Client: The target is a LysR family transcriptional regulator from Leuconostoc mesenteroides.

Target sequence: MEIKQLEYFVTAHNCGSLSKAAAKLFTTQPNVSRVIKLFEQELGSPLFERTSKGLKLTAYGKSIYSYAKKF

Starting nanobody, numbered sequentially: QVQLVESGGGLVQAGGSLRLSCAASGRDVSLYSMGWFRQAPGKEREFVAAIQPEGGPTYYADSVKGRFTISRDNAKNTVYLQMNSLKPEDTAVYYCAAYLFELNRNNALGVKVYWGQGTQVTVSS

Predicted starting complex, target first:
Amino acid sequence: MEIKQLEYFVTAHNCGSLSKAAAKLFTTQPNVSRVIKLFEQELGSPLFERTSKGLKLTAYGKSIYSYAKKF
Amino acid sequence: QVQLVESGGGLVQAGGSLRLSCAASGRDVSLYSMGWFRQAPGKEREFVAAIQPEGGPTYYADSVKGRFTISRDNAKNTVYLQMNSLKPEDTAVYYCAAYLFELNRNNALGVKVYWGQGTQVTVSS
């Protein structure tokens, strides 16, 4: 249960891009991507999908984000 | 600890309906986000639906939107999945899940997920 997983997930969505999230978190894009993938494995399903317009939440991702915002 | 027990699965003809129940025990889950997932043989588990606490919003996978409805009855500590217009592609083991965000010992926000054992839904053509 790693603090980075939830923080990285929220930041990636808010920035709309893994590279911008990495900059804000003072880390690298590969590290952000890896942490988010581990979070998705822990939660049992993908939270993001790649589209022609960039990074987008899945339906599951929207439900997790909505719940997380209450904190 | 939270324990989740799914029920209501079975065999149904295509076009039919089923209602799944997920009874929670051990703790009041009224403040938890609750969800349904499914896993067909040879496939990865996929998200089906989620419902947030206190009359909060619901979320659905595109493949079930308009056909399935998630709901909860906090007085009964139970979550439901109403499945209408069932298709053979809906055949799977359906799992209930409960999520709790909490601070750990280091004041870090984490998430704990509790899973049920699953109930089989089989849709014949």

Consultant: Every structure and outcome here is a computed prediction rather than a measurement.

Client: What is the expected outcome of the binder swaps P57Y, Y59W, Y99L and L100I? Y59 lies against target K62, S63 and S66, and Y99 against Y60 and Y67, both with hydrogen bonds. P57 grazes S66, and L100 grazes Y67.

Consultant: Probably diminished binding, so the start stays. W59 keeps its packing, L99 touches only target Y60, and the other two make no lasting contact. The lost hydrogen bonds may contribute.

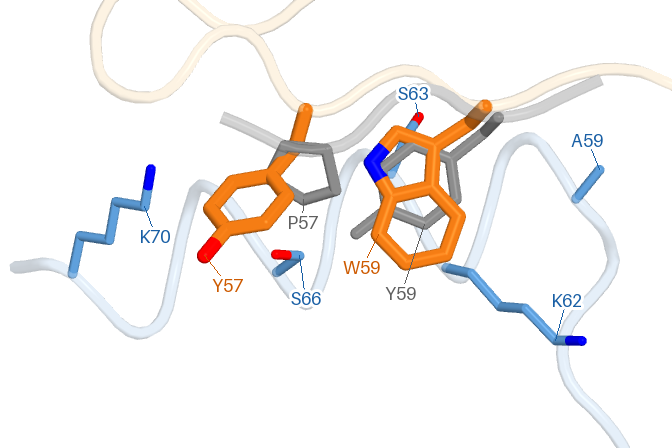
Y59W and P57Y near target K62, S63 and S66, with old side chains gray, new ones orange and target residues blue. Here and below, any dashes link polar atoms that lie close in one sampled model; the discussion ignores those that don't recur across predictions.

Client: Would L31F in CDR1 compromise the hold? L31's backbone hydrogen-bonds to target Y67.

Consultant: Unlikely; the hold probably stays the same, and we keep leucine. F31 only brushes Y67, suggesting this side chain matters little.

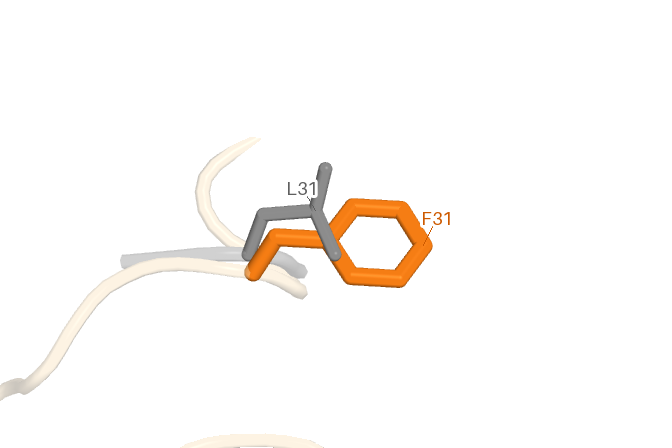
L31F, with no target residue close enough to draw.

Client: Would P53W with V111Y hurt the grip? P53 in CDR2 rests on target Y67, and V111 in CDR3 on F39 and L43.

Consultant: Yes, predicted binding weakens sharply, so both are dropped. No reliable pose emerges; either larger ring might crowd the interface.

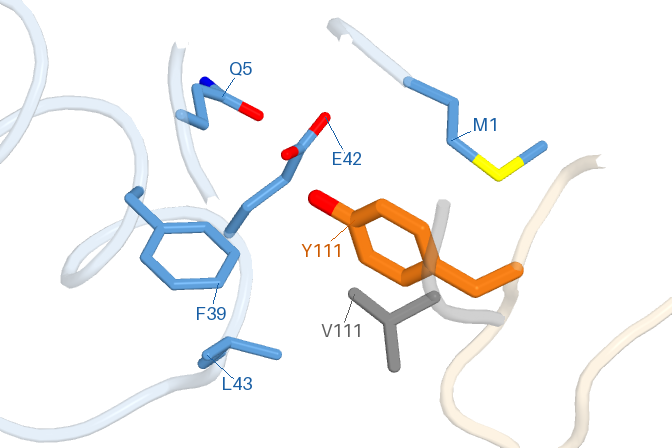
V111Y overlaid on the earlier pose, near target F39, E42 and L43.

Client: Rate Y59K as positive, negative or null for affinity. This CDR2 tyrosine lines target K62 and S63 and hydrogen-bonds to S66.

Consultant: Strongly negative, most likely, so tyrosine stays. The binder has no dependable placement. Lysine gives up the flat ring and may be repelled by target K62.

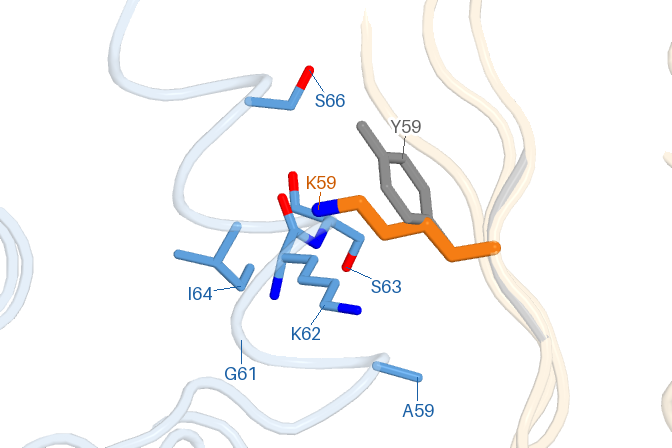
Y59K overlaid on the earlier pose, near target K62, S63 and S66.

Client: Is binding preserved with F101L and V111L in CDR3? F101 touches target L6, Y67, A68 and F71; V111 touches F39 and L43.

Consultant: Preserved and improved in the prediction, making this the best design so far. L101 retains only Y67 and F71, while L111 adds I64 and Y67. The longer residue 111 may fill this hydrophobic patch better, though neither swap is isolated.

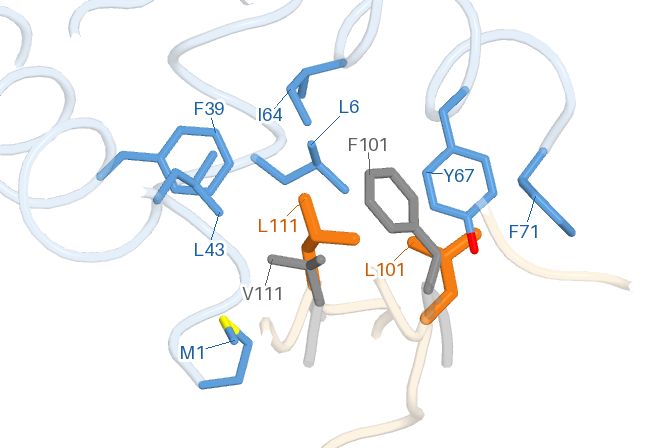
F101L and V111L among target F39, L43, I64, Y67 and F71.

Client: What should we expect from Q52Y with L101G? Q52 hydrogen-bonds to the backbone of target S63 and leans on Y67; L101 contacts Y67 and F71.

Consultant: Probably much diminished binding, so neither is kept. The pose is uncertain. Glycine removes a hydrophobic side chain, and tyrosine may fit glutamine's space poorly.

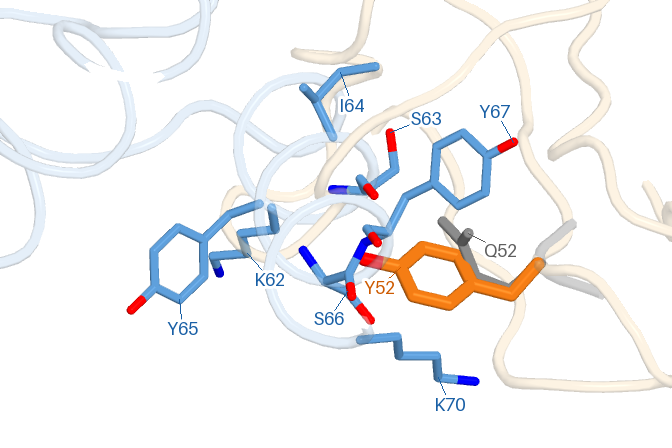
Q52Y overlaid on the earlier pose, near target S63, S66 and Y67.

Client: Would P53I with V113I compromise the hold? P53 sits on target Y67, and V113 in CDR3 on L43.

Consultant: Yes, likely, so we keep neither. I113 still meets L43, but I53 contacts K70 instead of Y67. Binder Y99 loses its hydrogen bond to target Y60, hinting at a wider shift.

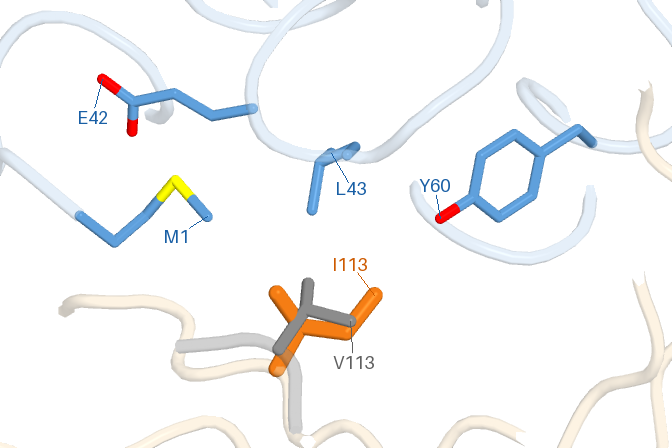
V113I near target E42, L43 and Y60.

Client: Would Y99P with V113N hurt the grip? Y99 in CDR3 touches target Y60, I64 and Y67; V113 touches L43.

Consultant: Yes, modelled binding falls steeply, and both are discarded. N113 gains a hydrogen bond to L43's backbone, but P99 keeps only Y67, which binder L101 and L111 no longer pack against. Thinner hydrophobic packing is a plausible cause.

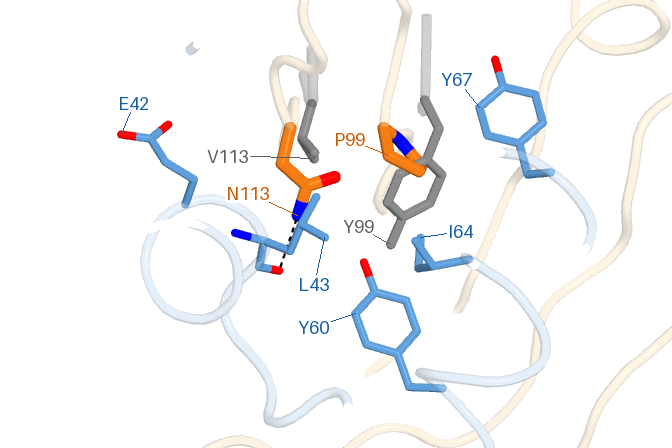
Y99P and V113N near target L43, Y60, I64 and Y67.

Client: How would you rate S33L for affinity? This CDR1 serine touches target Y67.

Consultant: Positive, most likely, and it joins the best design so far. L33 reaches S63 and I64 as well as Y67, presumably burying nonpolar surface that serine is too short to cover.

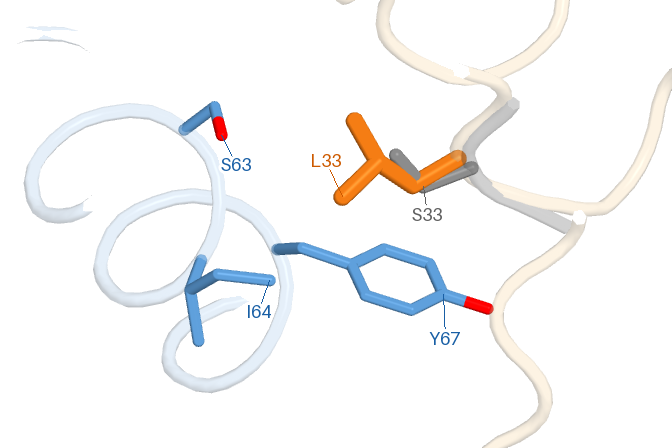
S33L beside target S63, I64 and Y67.

Client: Does binding survive L33S, P53Q, L101F and L111V? L33, P53, L101 and L111 all touch target Y67, and L33 and L111 also reach I64.

Consultant: No, it's predicted to be greatly reduced, so none is adopted. Q53 hydrogen-bonds to Y67 and F101 spreads further, but S33 and V111 lose I64, and binder Y99 loses its hydrogen bonds. Undoing the earlier swaps probably accounts for part of this.

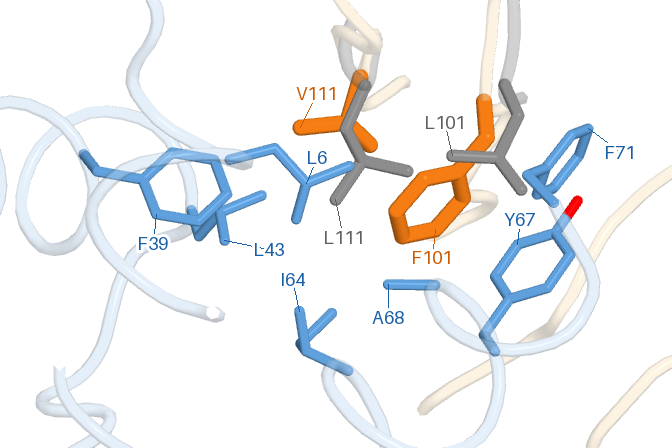
L111V and L101F near target L6, F39, I64 and Y67.

Client: What is the expected outcome of Y99I with E102Y in CDR3? Y99 hydrogen-bonds to target Y60 and Y67 and touches I64; E102 has no consistent partner.

Consultant: Probably improved binding, and both carry forward. I99 nestles against L43, Y60 and I64, while Y102 skims F71. Binder L31 and L101 gain backbone hydrogen bonds to Y67, though L111 loses I64 and Y67. Nonpolar packing seemingly can replace Y99's hydrogen bonds, but the credit is shared.

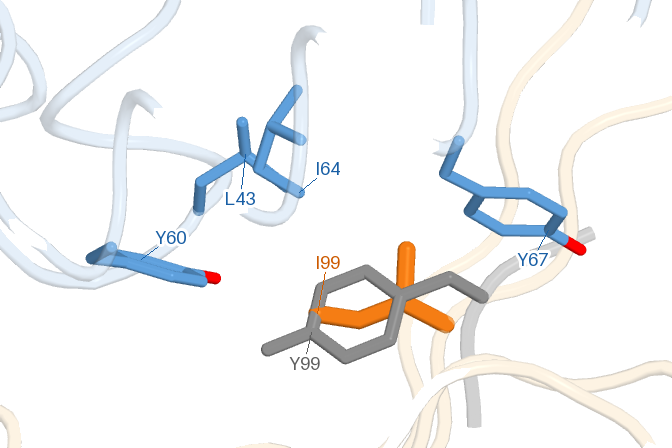
Y99I among target L43, Y60, I64 and Y67.

Client: Would L111F with V113Q loosen the hold? L111 contacts target M1, F39 and L43; V113 grazes E42 and L43.

Consultant: Unlikely; it probably stays the same, and we keep neither. F111 touches E2, F39, E42 and L43, and Q113 hydrogen-bonds to E42's backbone. The new contacts don't explain the level result.

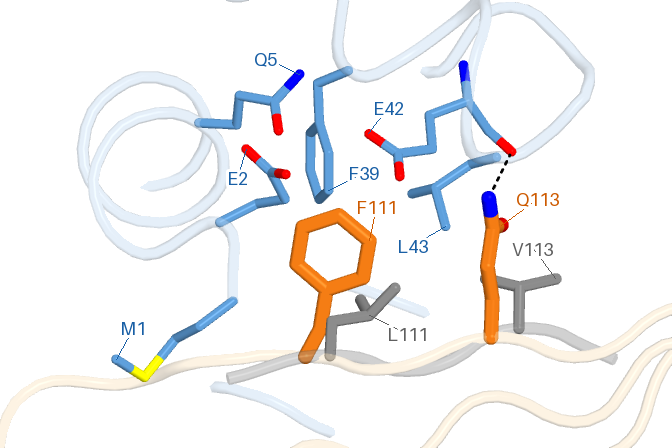
L111F and V113Q near target E2, F39, E42 and L43.

Client: Would P57D in CDR2 hurt the grip? P57 now has no regular target contact.

Consultant: No, predicted binding holds steady, and proline stays. D57 just brushes target K70, perhaps too loosely for the opposite charges to help.

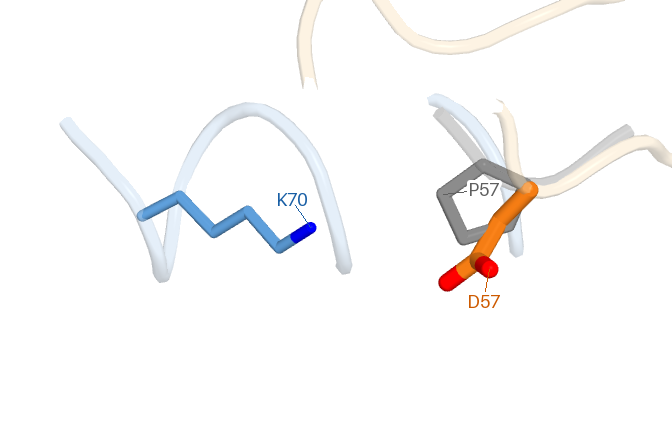
P57D near target K70.

Client: Rate L33V with Q52Y for affinity. Both L33 and Q52 contact target S63 and Y67.

Consultant: Strongly negative, most likely, so both are dropped. There is no trustworthy pose. Valine shortens a useful side chain, but Y52 is again a suspect.

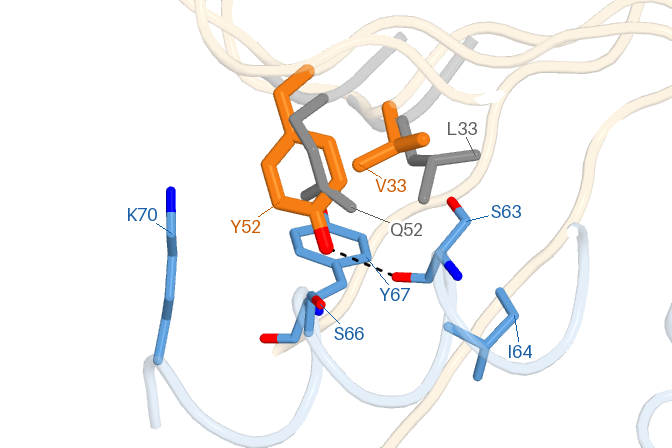
Q52Y and L33V near target S63, I64 and Y67.

Client: Is binding preserved with L101F, A108H, L109P and V113P in CDR3? L101 touches target Y67, A68 and F71; A108 touches I3; L109 touches L6 and F71; V113 skims E42 and L43.

Consultant: Preserved and improved, as modelled, giving a new best design so far. F101 adds L6, H108 keeps I3, P109 keeps L6, and P113 settles onto E42 and L43. Binder L111 gains L6 and I64. The prolines may stiffen the loop in a helpful shape, though no single swap can be credited.

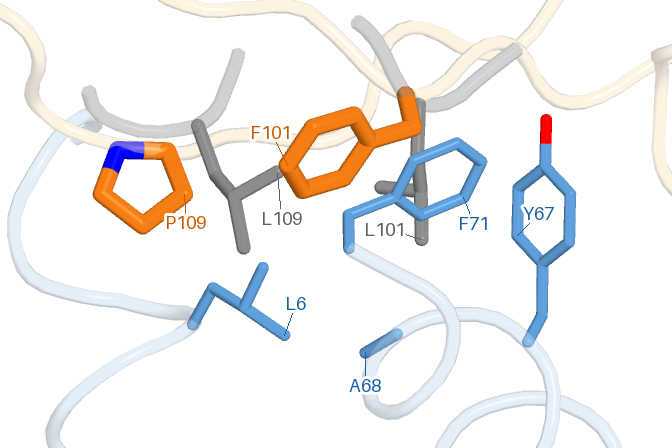
L101F and L109P near target L6, Y67, A68 and F71.

Client: What do you expect from H108Y with P109W? H108 rests on target I3, and P109 on L6.

Consultant: Probably diminished binding, so neither stays. Y108 keeps I3, but W109 trades L6 for F71. Binder F101 loses its backbone hydrogen bond to Y67, and W115 leaves target L43, suggesting the added bulk displaces the loop.

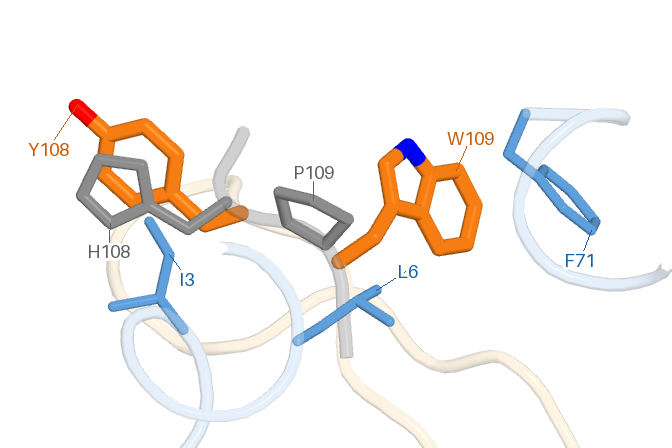
P109W and H108Y near target I3, L6 and F71.

Client: Would P109G with L111P compromise the hold? P109 touches target L6; L111 touches L6, F39, L43, I64 and Y67.

Consultant: Yes, likely severely, and both are discarded. G109 only grazes M1 and E2, and P111 only M1. Leaving the hydrophobic patch uncovered is the probable cause.

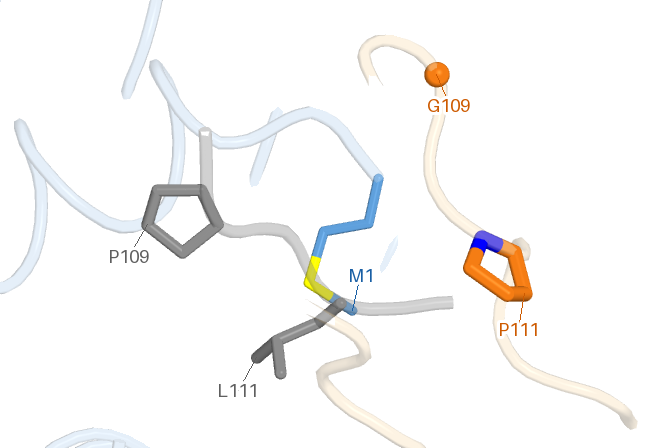
L111P and P109G near target M1, with the old binder overlaid on the new pose.

Client: Would Q52Y alone hurt the grip? Q52 still hydrogen-bonds to target S63's backbone and leans on Y67.

Consultant: Yes, predicted binding weakens greatly, so glutamine stays. Y52 makes hydrogen bonds and touches S66, Y67 and K70, yet binder L31 loses its bond to Y67, L33 loses I64, and I99 loses Y60. The ring apparently unseats its neighbours, consistent with both earlier Y52 variants.

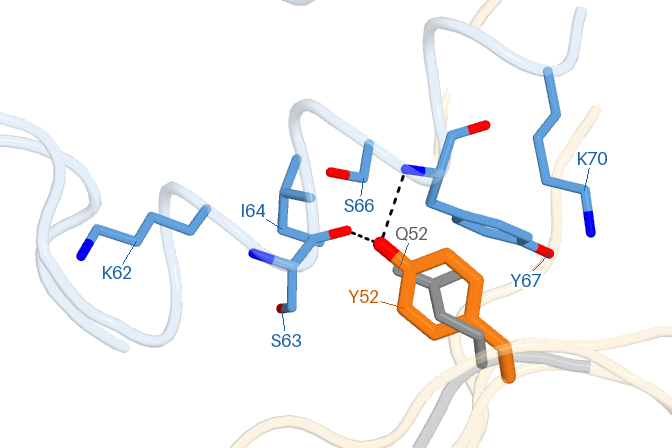
Q52Y near target S63, S66, Y67 and K70.

Client: Which design is best overall?

Consultant: The one carrying S33L, Y99I, E102Y, A108H, L109P, V111L and V113P, with F101 restored. It has a confident pose and is predicted to bind far better than the start.

Final sequence: QVQLVESGGGLVQAGGSLRLSCAASGRDVSLYLMGWFRQAPGKEREFVAAIQPEGGPTYYADSVKGRFTISRDNAKNTVYLQMNSLKPEDTAVYYCAAILFYLNRNNHPGLKPYWGQGTQVTVSS

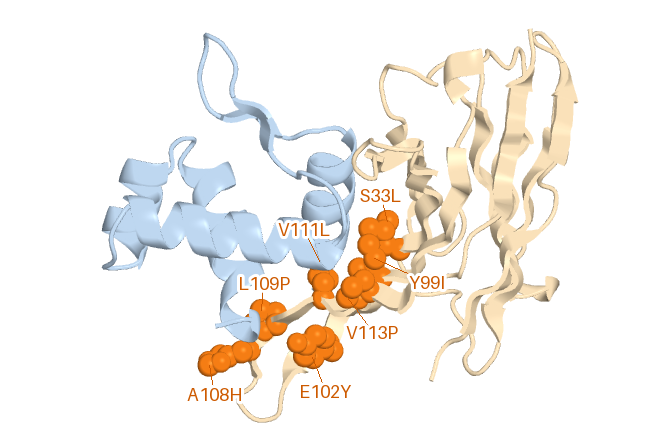
The final complex, with target pale blue, binder pale orange and changed side chains as orange spheres.

Client: What does this target want from a binder?

Consultant: The predictions favor hydrophobic cover of its helical face around L6, F39, L43, Y60, I64, Y67 and F71. On the binder, that means leucine at 33, isoleucine at 99, phenylalanine or leucine at 101, and leucine or possibly phenylalanine at 111. They favor keeping Q52 and Y59 for packing and hydrogen bonds along target S63 and S66, and P53 against Y67. Prolines fit at binder 109 and 113, while framework F37 and F47 rest on target Y60.

They disfavor Y52 and K59, each costly alone, and, less certainly, tryptophan at 53 or 109, glycine at 101 or 109, and proline at 99 or 111. Extra contacts seem worth little when they displace the central packing.